The starting design is a helical minibinder of 63 residues that lays its second and third helices against an NADPH-dependent FMN reductase-like domain-containing protein.

Target sequence: MANLVISSSLNPKSRSRLLALIAFKTLKNMDVSVDWLDLADHSIPLCDGDSTYKNSKVKELREKIQNAKGILFAVPIYNYDVNAAAKNLIELTGDAWANKVVGFLCAAGGKGSYMSVMSLANSLMLDFRCLIIPRFVYSTGEDFEEGEVTDPNVGNRVSELAKELDRICMALSKQP

Starting design: MTEAEKKELLEELIAEAKELAAKRPEDEFAGIFVNQVIFHAENTGNYADSIQPARRVLKYLKG

Computed backbone of the complex, before any changes:
């Protein structure tokens, strides 16, 4: 079983995608099995609670999520909440999220929004019994320059979260 | 199992998880994961669905 890194931003100049790329590279460099999902590369519908579940791209994304043991979920923060595409992905893929270990990688415009991911974390805990890694990464524009993560503390925090995800997933995979 | 029996089982699993988490003060996640199971049970009222996450957290705490 693999880990999954999800970049949920639809912005071609996404900052949260840069965090996702660091997490993905960290797991690859550890020889940990990891898959990549960038929502900007997929044309998926807004969930209608009905026929959109049958969409072939939705089914493909559902399989990636279902096959993952741990997920690093990179989200831009808009309006004191996660972006709509991240919420839509959860609506479309539903119970594929069951029992995942989830860590968050957040990019926001300012420091005042750092708790904004908790609405999504609560939904994942309540609907799907996810274990949420409590030390999520929160970054702001000051941590980036010219399309790169330039703050070394943010880069290190991303790598540490990726390592913790792997450790927790390995602990849950051991036979009694 | 009846719903009352499921609730009693869950309470026993949570009590064991709290005890094991208290023995791991260096693991900052241990108590928080126990609290996430409690959060699920209290906010959904679904004791049957909380048993598996409680067992998963116990597995983590025993590893």
């Amino acid at each position: 079983m693999a880990n999954l890194v999800i970049s949920s931003s639809l912005n071609p100049k996404s900052r949260s995608r840069l965090l996702a790329l660091i997490a993905f590279k960290t797991l690859k460099n550890m020889d940990v099995s990891v898959d990549w999902l960038d929502l900007a590369d997929h044309s998926i519908p807004l969930c209608d609670g009905d026929s959109t579940y049958k969409n072939s791209k939705v089914k493909e994304l559902r399989e990636k999520i279902q096959n993952a043991k741990g997920i690093l979920f990179a989200v831009p923060i808009y309006n004191y909440d996660v972006n709509a595409a991240a919420k839509n992905l959860i609506e479309l893929t539903g119970d594929a999220w069951a029992n995942k270990v989830v860590g968050f990688l957040c990019a926001a415009g300012g420091k005042g929004s750092y708790m904004s991911v908790m609405s999504l974390a609560n939904s994942l805990m309540l609907d799907f019994r996810c274990l949420i890694i409590p030390r999520f990464v929160y970054s702001t524009g000051e941590d980036f320059e010219e399309g790169e993560v330039t703050d070394p503390n943010v880069g290190n925090r991303v790598s540490e979260l990726a390592k913790e995800l792997d450790r927790i997933c390995m602990a849950l995979s051991k036979q009694p | 199992m009846t719903e009352a029996e499921k609730k009693e089982l869950l309470e026993e699993l949570i009590a064991e998880a709290k005890e094991l988490a208290a023995k791991r003060p260096e693991d900052e996640f241990a108590g928080i994961f126990v609290n996430q199971v409690i959060f699920h049970a209290e906010n959904t009222g679904n004791y049957a669905d909380s048993i598996q996450p409680a067992r998963r957290v116990l597995k983590y705490l025993k590893g």

Binder helix 2 runs along target residues N122 to R135, while helix 3 reaches target N99, R129, L131 and the stretch from R167 to K174. All structures and effects described here come from computational prediction of the interface, not from measurement. Each round makes one mutation in the parent sequence, the best binder design so far.

## Round 1: Q52→E

Q52, on helix 3, only grazes target N99. Against the parent sequence, Q52→E is predicted to leave binding about unchanged. The glutamate finds no steady partner, which suggests a peripheral position.

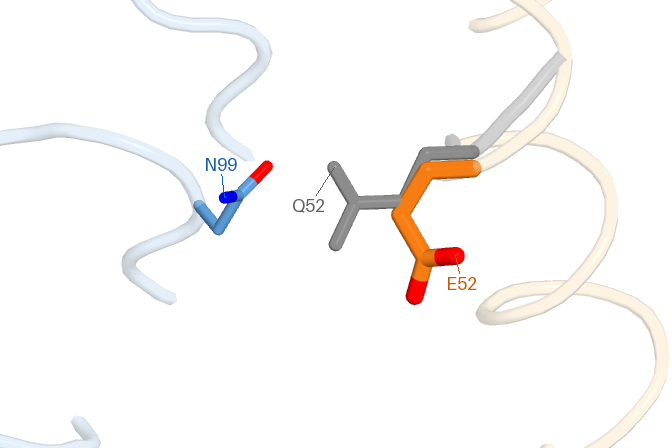
Q52→E beside target N99, with the old side chain in gray, the new one in orange and the target in blue. These views use one predicted model apiece and draw its polar contacts as dashes; the text follows the consensus of the predictions, so the two can differ.

## Round 2: Y60→V

Y60, on helix 3, hydrogen-bonds to target R167 and rests on target I168 and A171. There is reason to expect that Y60→V makes binding neither stronger nor weaker. Valine meets target I168 and L172, and this nonpolar contact may make up for the missing ring and hydrogen bond.

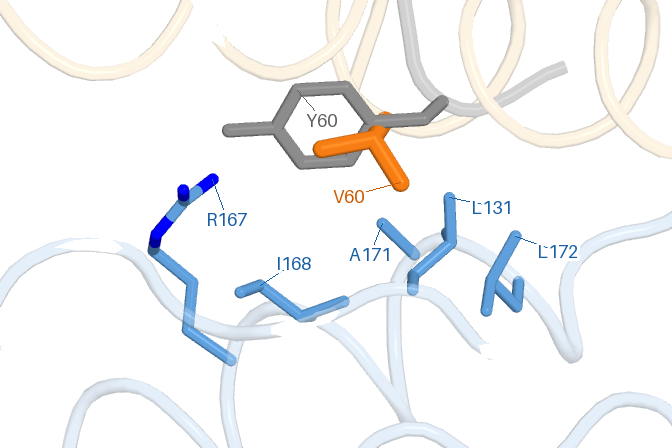
Y60→V with target R167, I168, A171 and L172.

## Round 3: E28→Y

E28, early in helix 2, forms a salt bridge with target R135. For the E28→Y variant, we would expect binding far weaker than that of the parent sequence. The variant cannot be placed reliably on the target, so its contacts offer no explanation.

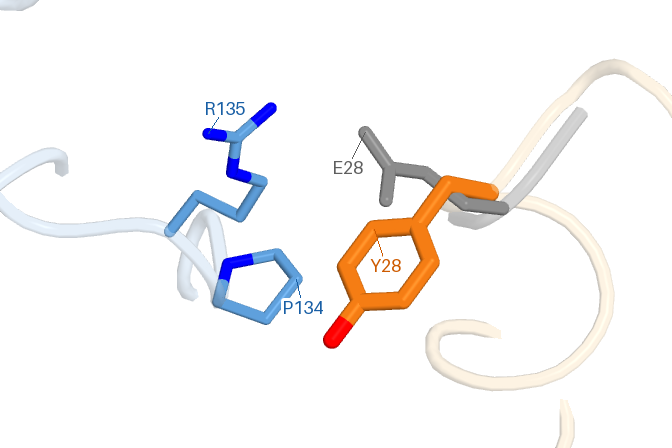
E28→Y with target P134 and R135.

## Round 4: Q36→Y

Q36, midway along helix 2, lies against target M125 and I132 and hydrogen-bonds to the latter's backbone. In short, Q36→Y is predicted to worsen binding. No dependable arrangement emerges, but a rigid ring plausibly cannot reproduce the amide's bond to the backbone.

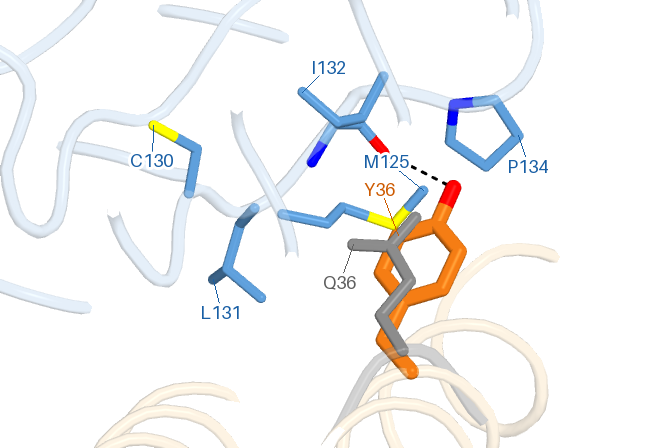
Q36→Y with target M125, L131 and I132.

## Round 5: F29→T

F29, on helix 2, spreads across target I133, P134, R135, E164 and I168. In the modelled complex, the F29→T variant binds more favorably than the parent sequence, and it becomes the new parent. Threonine stays on target P134 and hydrogen-bonds to target E164, while binder Q52 gains a hydrogen bond to target N99. A hydroxyl probably suits the nearby carboxylate better than a phenyl ring does.

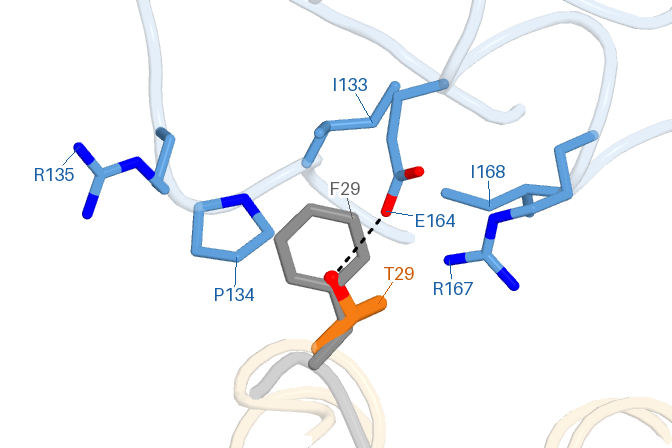
F29→T with target P134, R135, E164 and I168.

## Round 6: P53→I

P53 sits within helix 3, touching target R129. P53→I is predicted to give a far better binder than the parent sequence, and it is carried forward. Isoleucine keeps the contact while its neighbors rearrange: binder D49 and R56 engage target R129, and binder H40 releases it. Proline lacks the amide hydrogen used in helical hydrogen bonding, so its replacement may let the helix seat better.

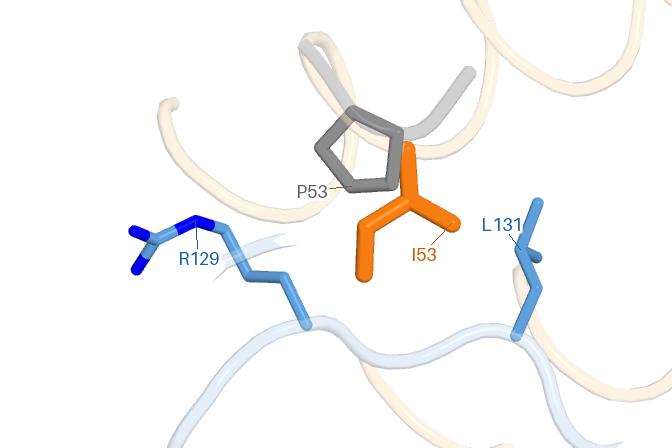
P53→I with target R129 and L131.

## Round 7: I32→S

I32, on helix 2, leans on target P134. There is reason to expect that I32→S strengthens binding, and the mutation joins the parent sequence. Serine still touches that proline, and binder T29 now reaches target I168. A smaller side chain may allow the helix to settle closer.

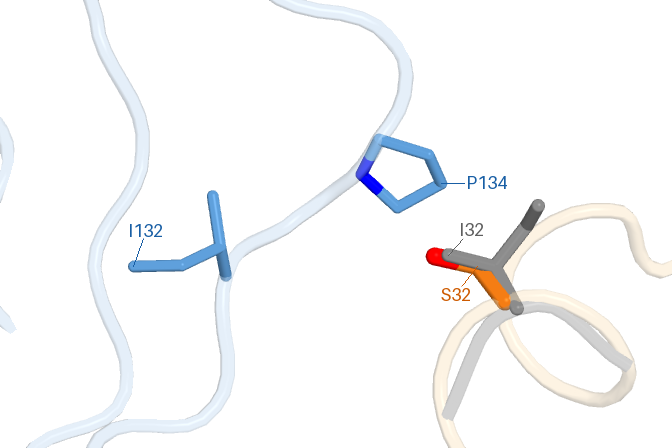
I32→S with target I132 and P134.

## Round 8: R56→W

R56, on helix 3, hydrogen-bonds to the backbone of target N99 and touches target L131 and L172. For R56→W, we would expect weaker binding than that of the parent sequence, so arginine stays. Tryptophan keeps these neighbors and adds target K100 but loses the backbone bond, which the extra surface apparently cannot replace.

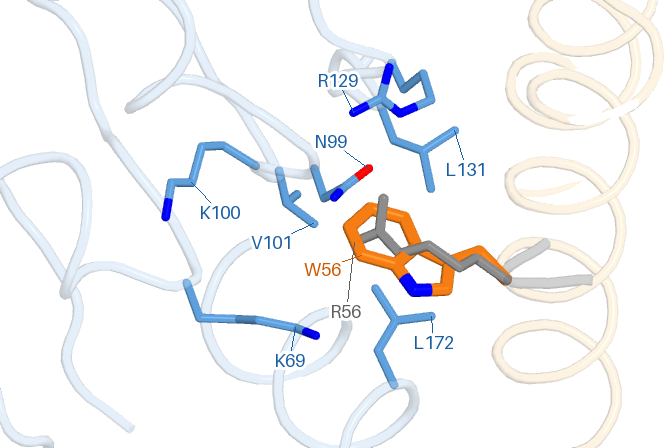
R56→W with target N99, K100, L131 and L172.

## Round 9: R24→Q

R24, in the loop before helix 2, holds its positive charge near that of target R167. The prediction for R24→Q is essentially no change. Glutamine removes the like-charge pairing and makes no lasting contact, suggesting that the repulsion costs little.

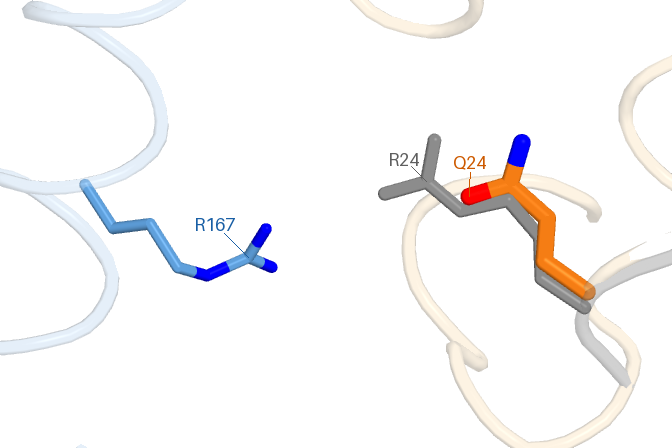
R24→Q with target R167.

## Round 10: Q36→F

Q36 still touches target M125 and bonds to the backbone of target I132. In the modelled complex, the Q36→F variant binds far less favorably than the parent sequence. The ring contacts target M125, R129, C130 and L131 but cannot form the hydrogen bond, and binder F39 and V57 lose touch with target N122 and L131, respectively. Together with round 4, this points to a need for a slender polar side chain.

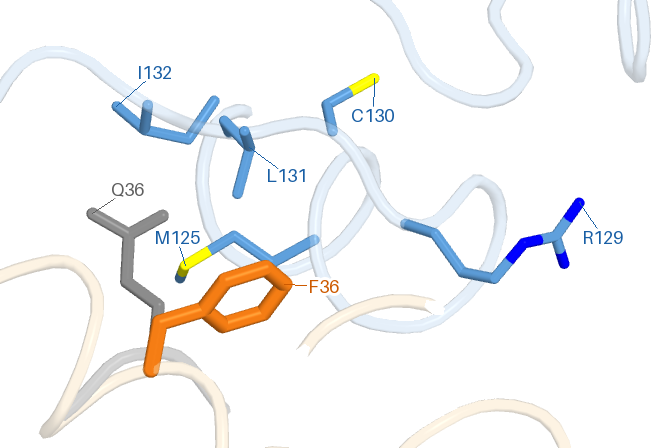
Q36→F with target M125, R129, C130, L131 and I132.

## Round 11: E28→K

E28 remains paired with target R135, and lysine reverses its charge. Against the parent sequence, E28→K is predicted to leave binding much the same. Lysine merely brushes target P134, while binder R56 gains a bond to the backbone of target R129. The salt bridge thus seems dispensable, and the tyrosine result in round 3 may instead reflect ring bulk or the earlier parent.

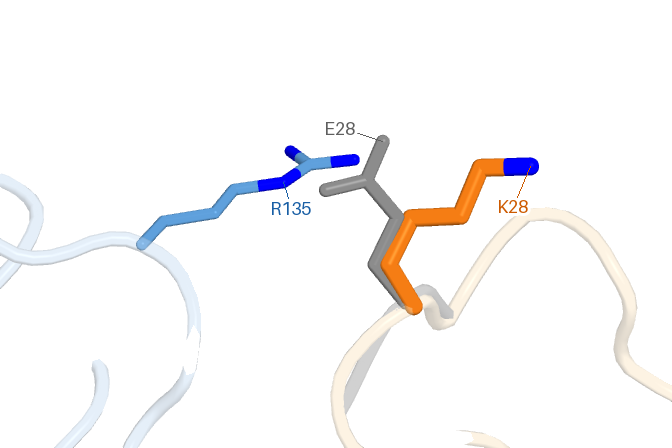
E28→K with target R135.

## Round 12: Y60→T

Y60 lies against target R167, I168 and A171, hydrogen-bonding to the first. There is reason to expect that Y60→T neither strengthens nor weakens binding. Like valine, threonine contacts target I168 and L172, so a small branched residue appears sufficient.

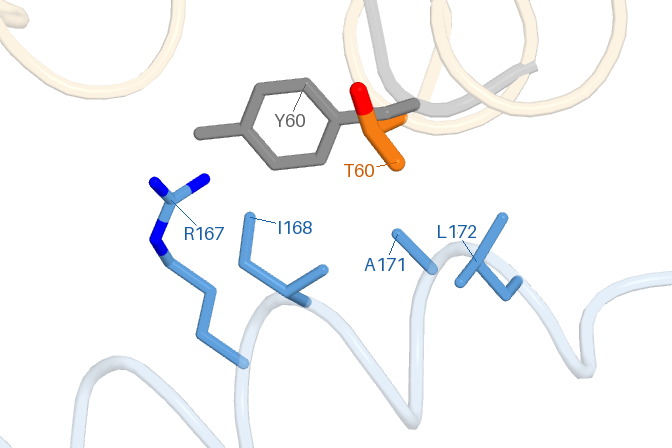
Y60→T with target R167, I168, A171 and L172.

## Round 13: Y60→R

The same tyrosine, with its contacts to target R167, I168 and A171, now becomes arginine. We would expect this variant to bind more weakly than the parent sequence. Arginine only skims the target helix, and binder D27 loses its salt bridge with target R167. A long cationic side chain probably covers this largely nonpolar patch less well than tyrosine, valine or threonine.

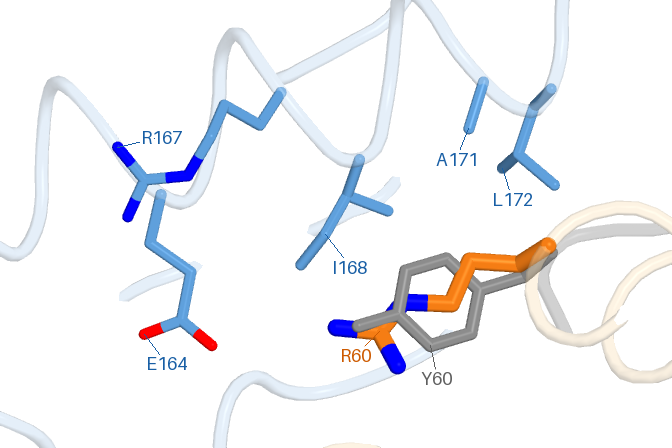
Y60→R with target E164, R167, I168, A171 and L172.

## Round 14: V37→T

V37, on helix 2, has no persistent contact with the target. In brief, V37→T is expected to make no appreciable difference. Threonine is similar in shape and also stays off the interface, which probably explains the tolerance.

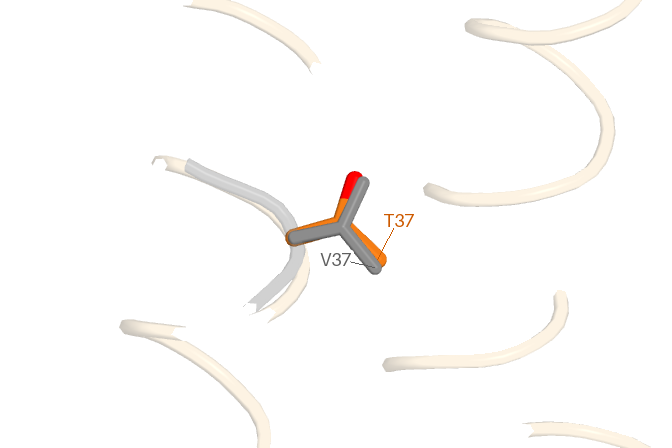
V37→T, with no target residue near enough to be drawn.

## Round 15: S32→F

S32 sits against target P134. In the computed complex, the S32→F variant binds less favorably than the parent sequence. Phenylalanine additionally reaches target M125 and I132, but the contacts of binder Q36 shift and binder V57 leaves target L131. As with isoleucine, bulk here may disturb the fit of the surrounding interface.

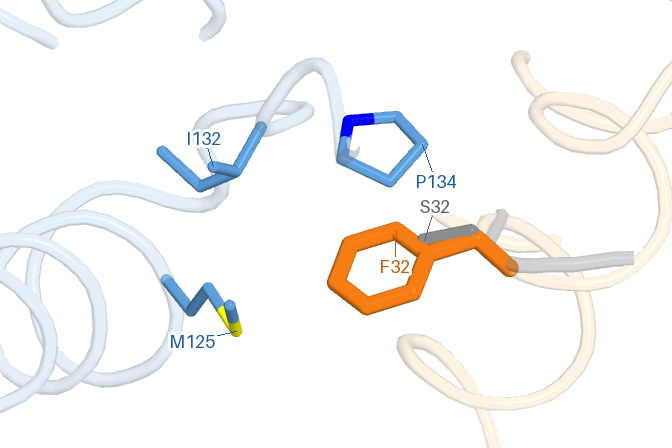
S32→F with target M125, I132 and P134.

## Round 16: Q52→Y

In the current parent sequence, Q52 touches and hydrogen-bonds to target R129. Q52→Y is predicted to leave binding about where it is. Tyrosine rests on target N99 instead, again suggesting that little depends on this position.

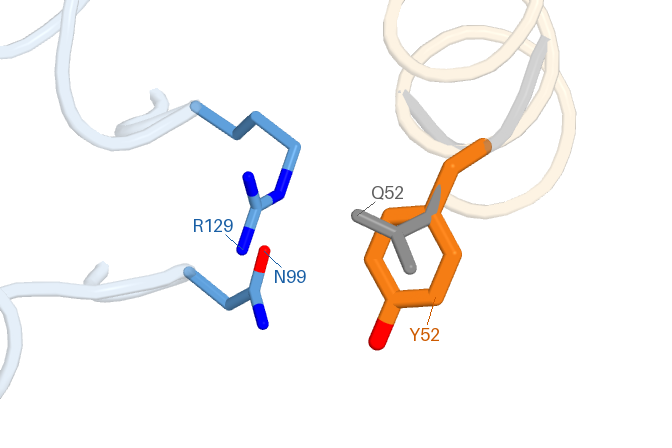
Q52→Y with target N99 and R129.

## Round 17: F39→W

F39, on helix 2, covers target N122, M125 and L126. There is reason to expect that F39→W binds on par with the parent sequence. Tryptophan keeps target M125 and trades contact with target L126 for a hydrogen bond to target N122, changes that may cancel.

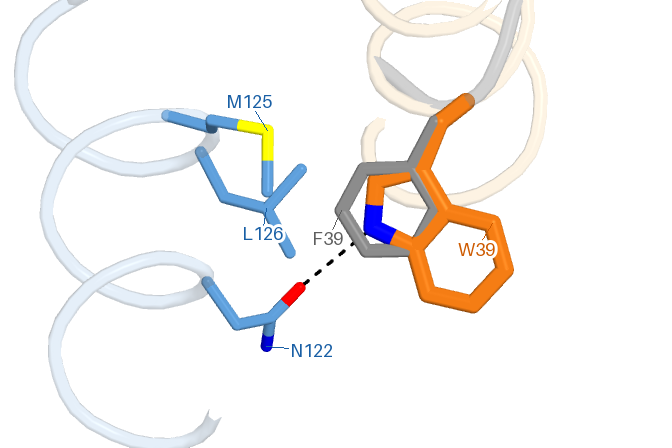
F39→W with target N122, M125 and L126.

## The resulting design and the target's preferences

The best design of the series carries F29→T, I32→S and P53→I, and it is predicted to bind far better than the starting design.

Final sequence: MTEAEKKELLEELIAEAKELAAKRPEDETAGSFVNQVIFHAENTGNYADSIQIARRVLKYLKG

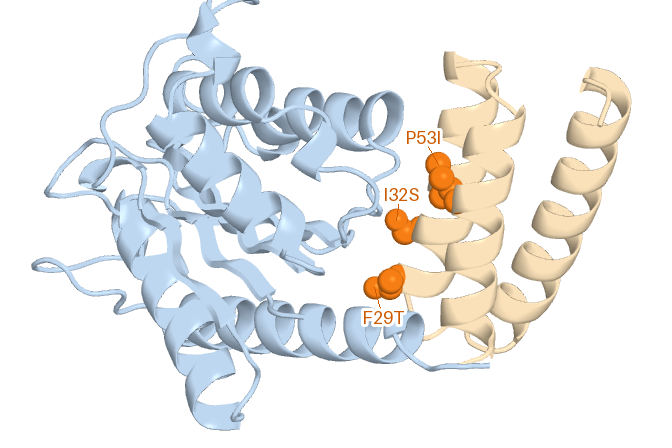
The final complex, with the target in pale blue, the binder in pale orange and the side chains that differ from the start as orange spheres.

On binder helix 2, the predictions favor glutamine at 36, bonded to the backbone of target I132, and small polar residues near target P134: threonine at 29, which reaches target E164, and serine at 32. Either phenylalanine or tryptophan at 39 serves to cover target M125. On helix 3, they favor isoleucine over proline at 53, beside target R129, and arginine at 56, bonded to the backbone of target N99. Position 60 accepts tyrosine, valine or threonine against target I168. Binder F33 and V57 add nonpolar contact with target L131, although neither is varied here.

Binder positions 24, 37 and 52 tolerate the substitutions tried, and 28 tolerates charge reversal. The predictions disfavor arginine at 60 and the aromatic residues examined at 28, 29, 32, 36 and 56. At this site, a well-placed hydrogen bond or a compact fit appears to count for more than a large side chain that touches more of the target.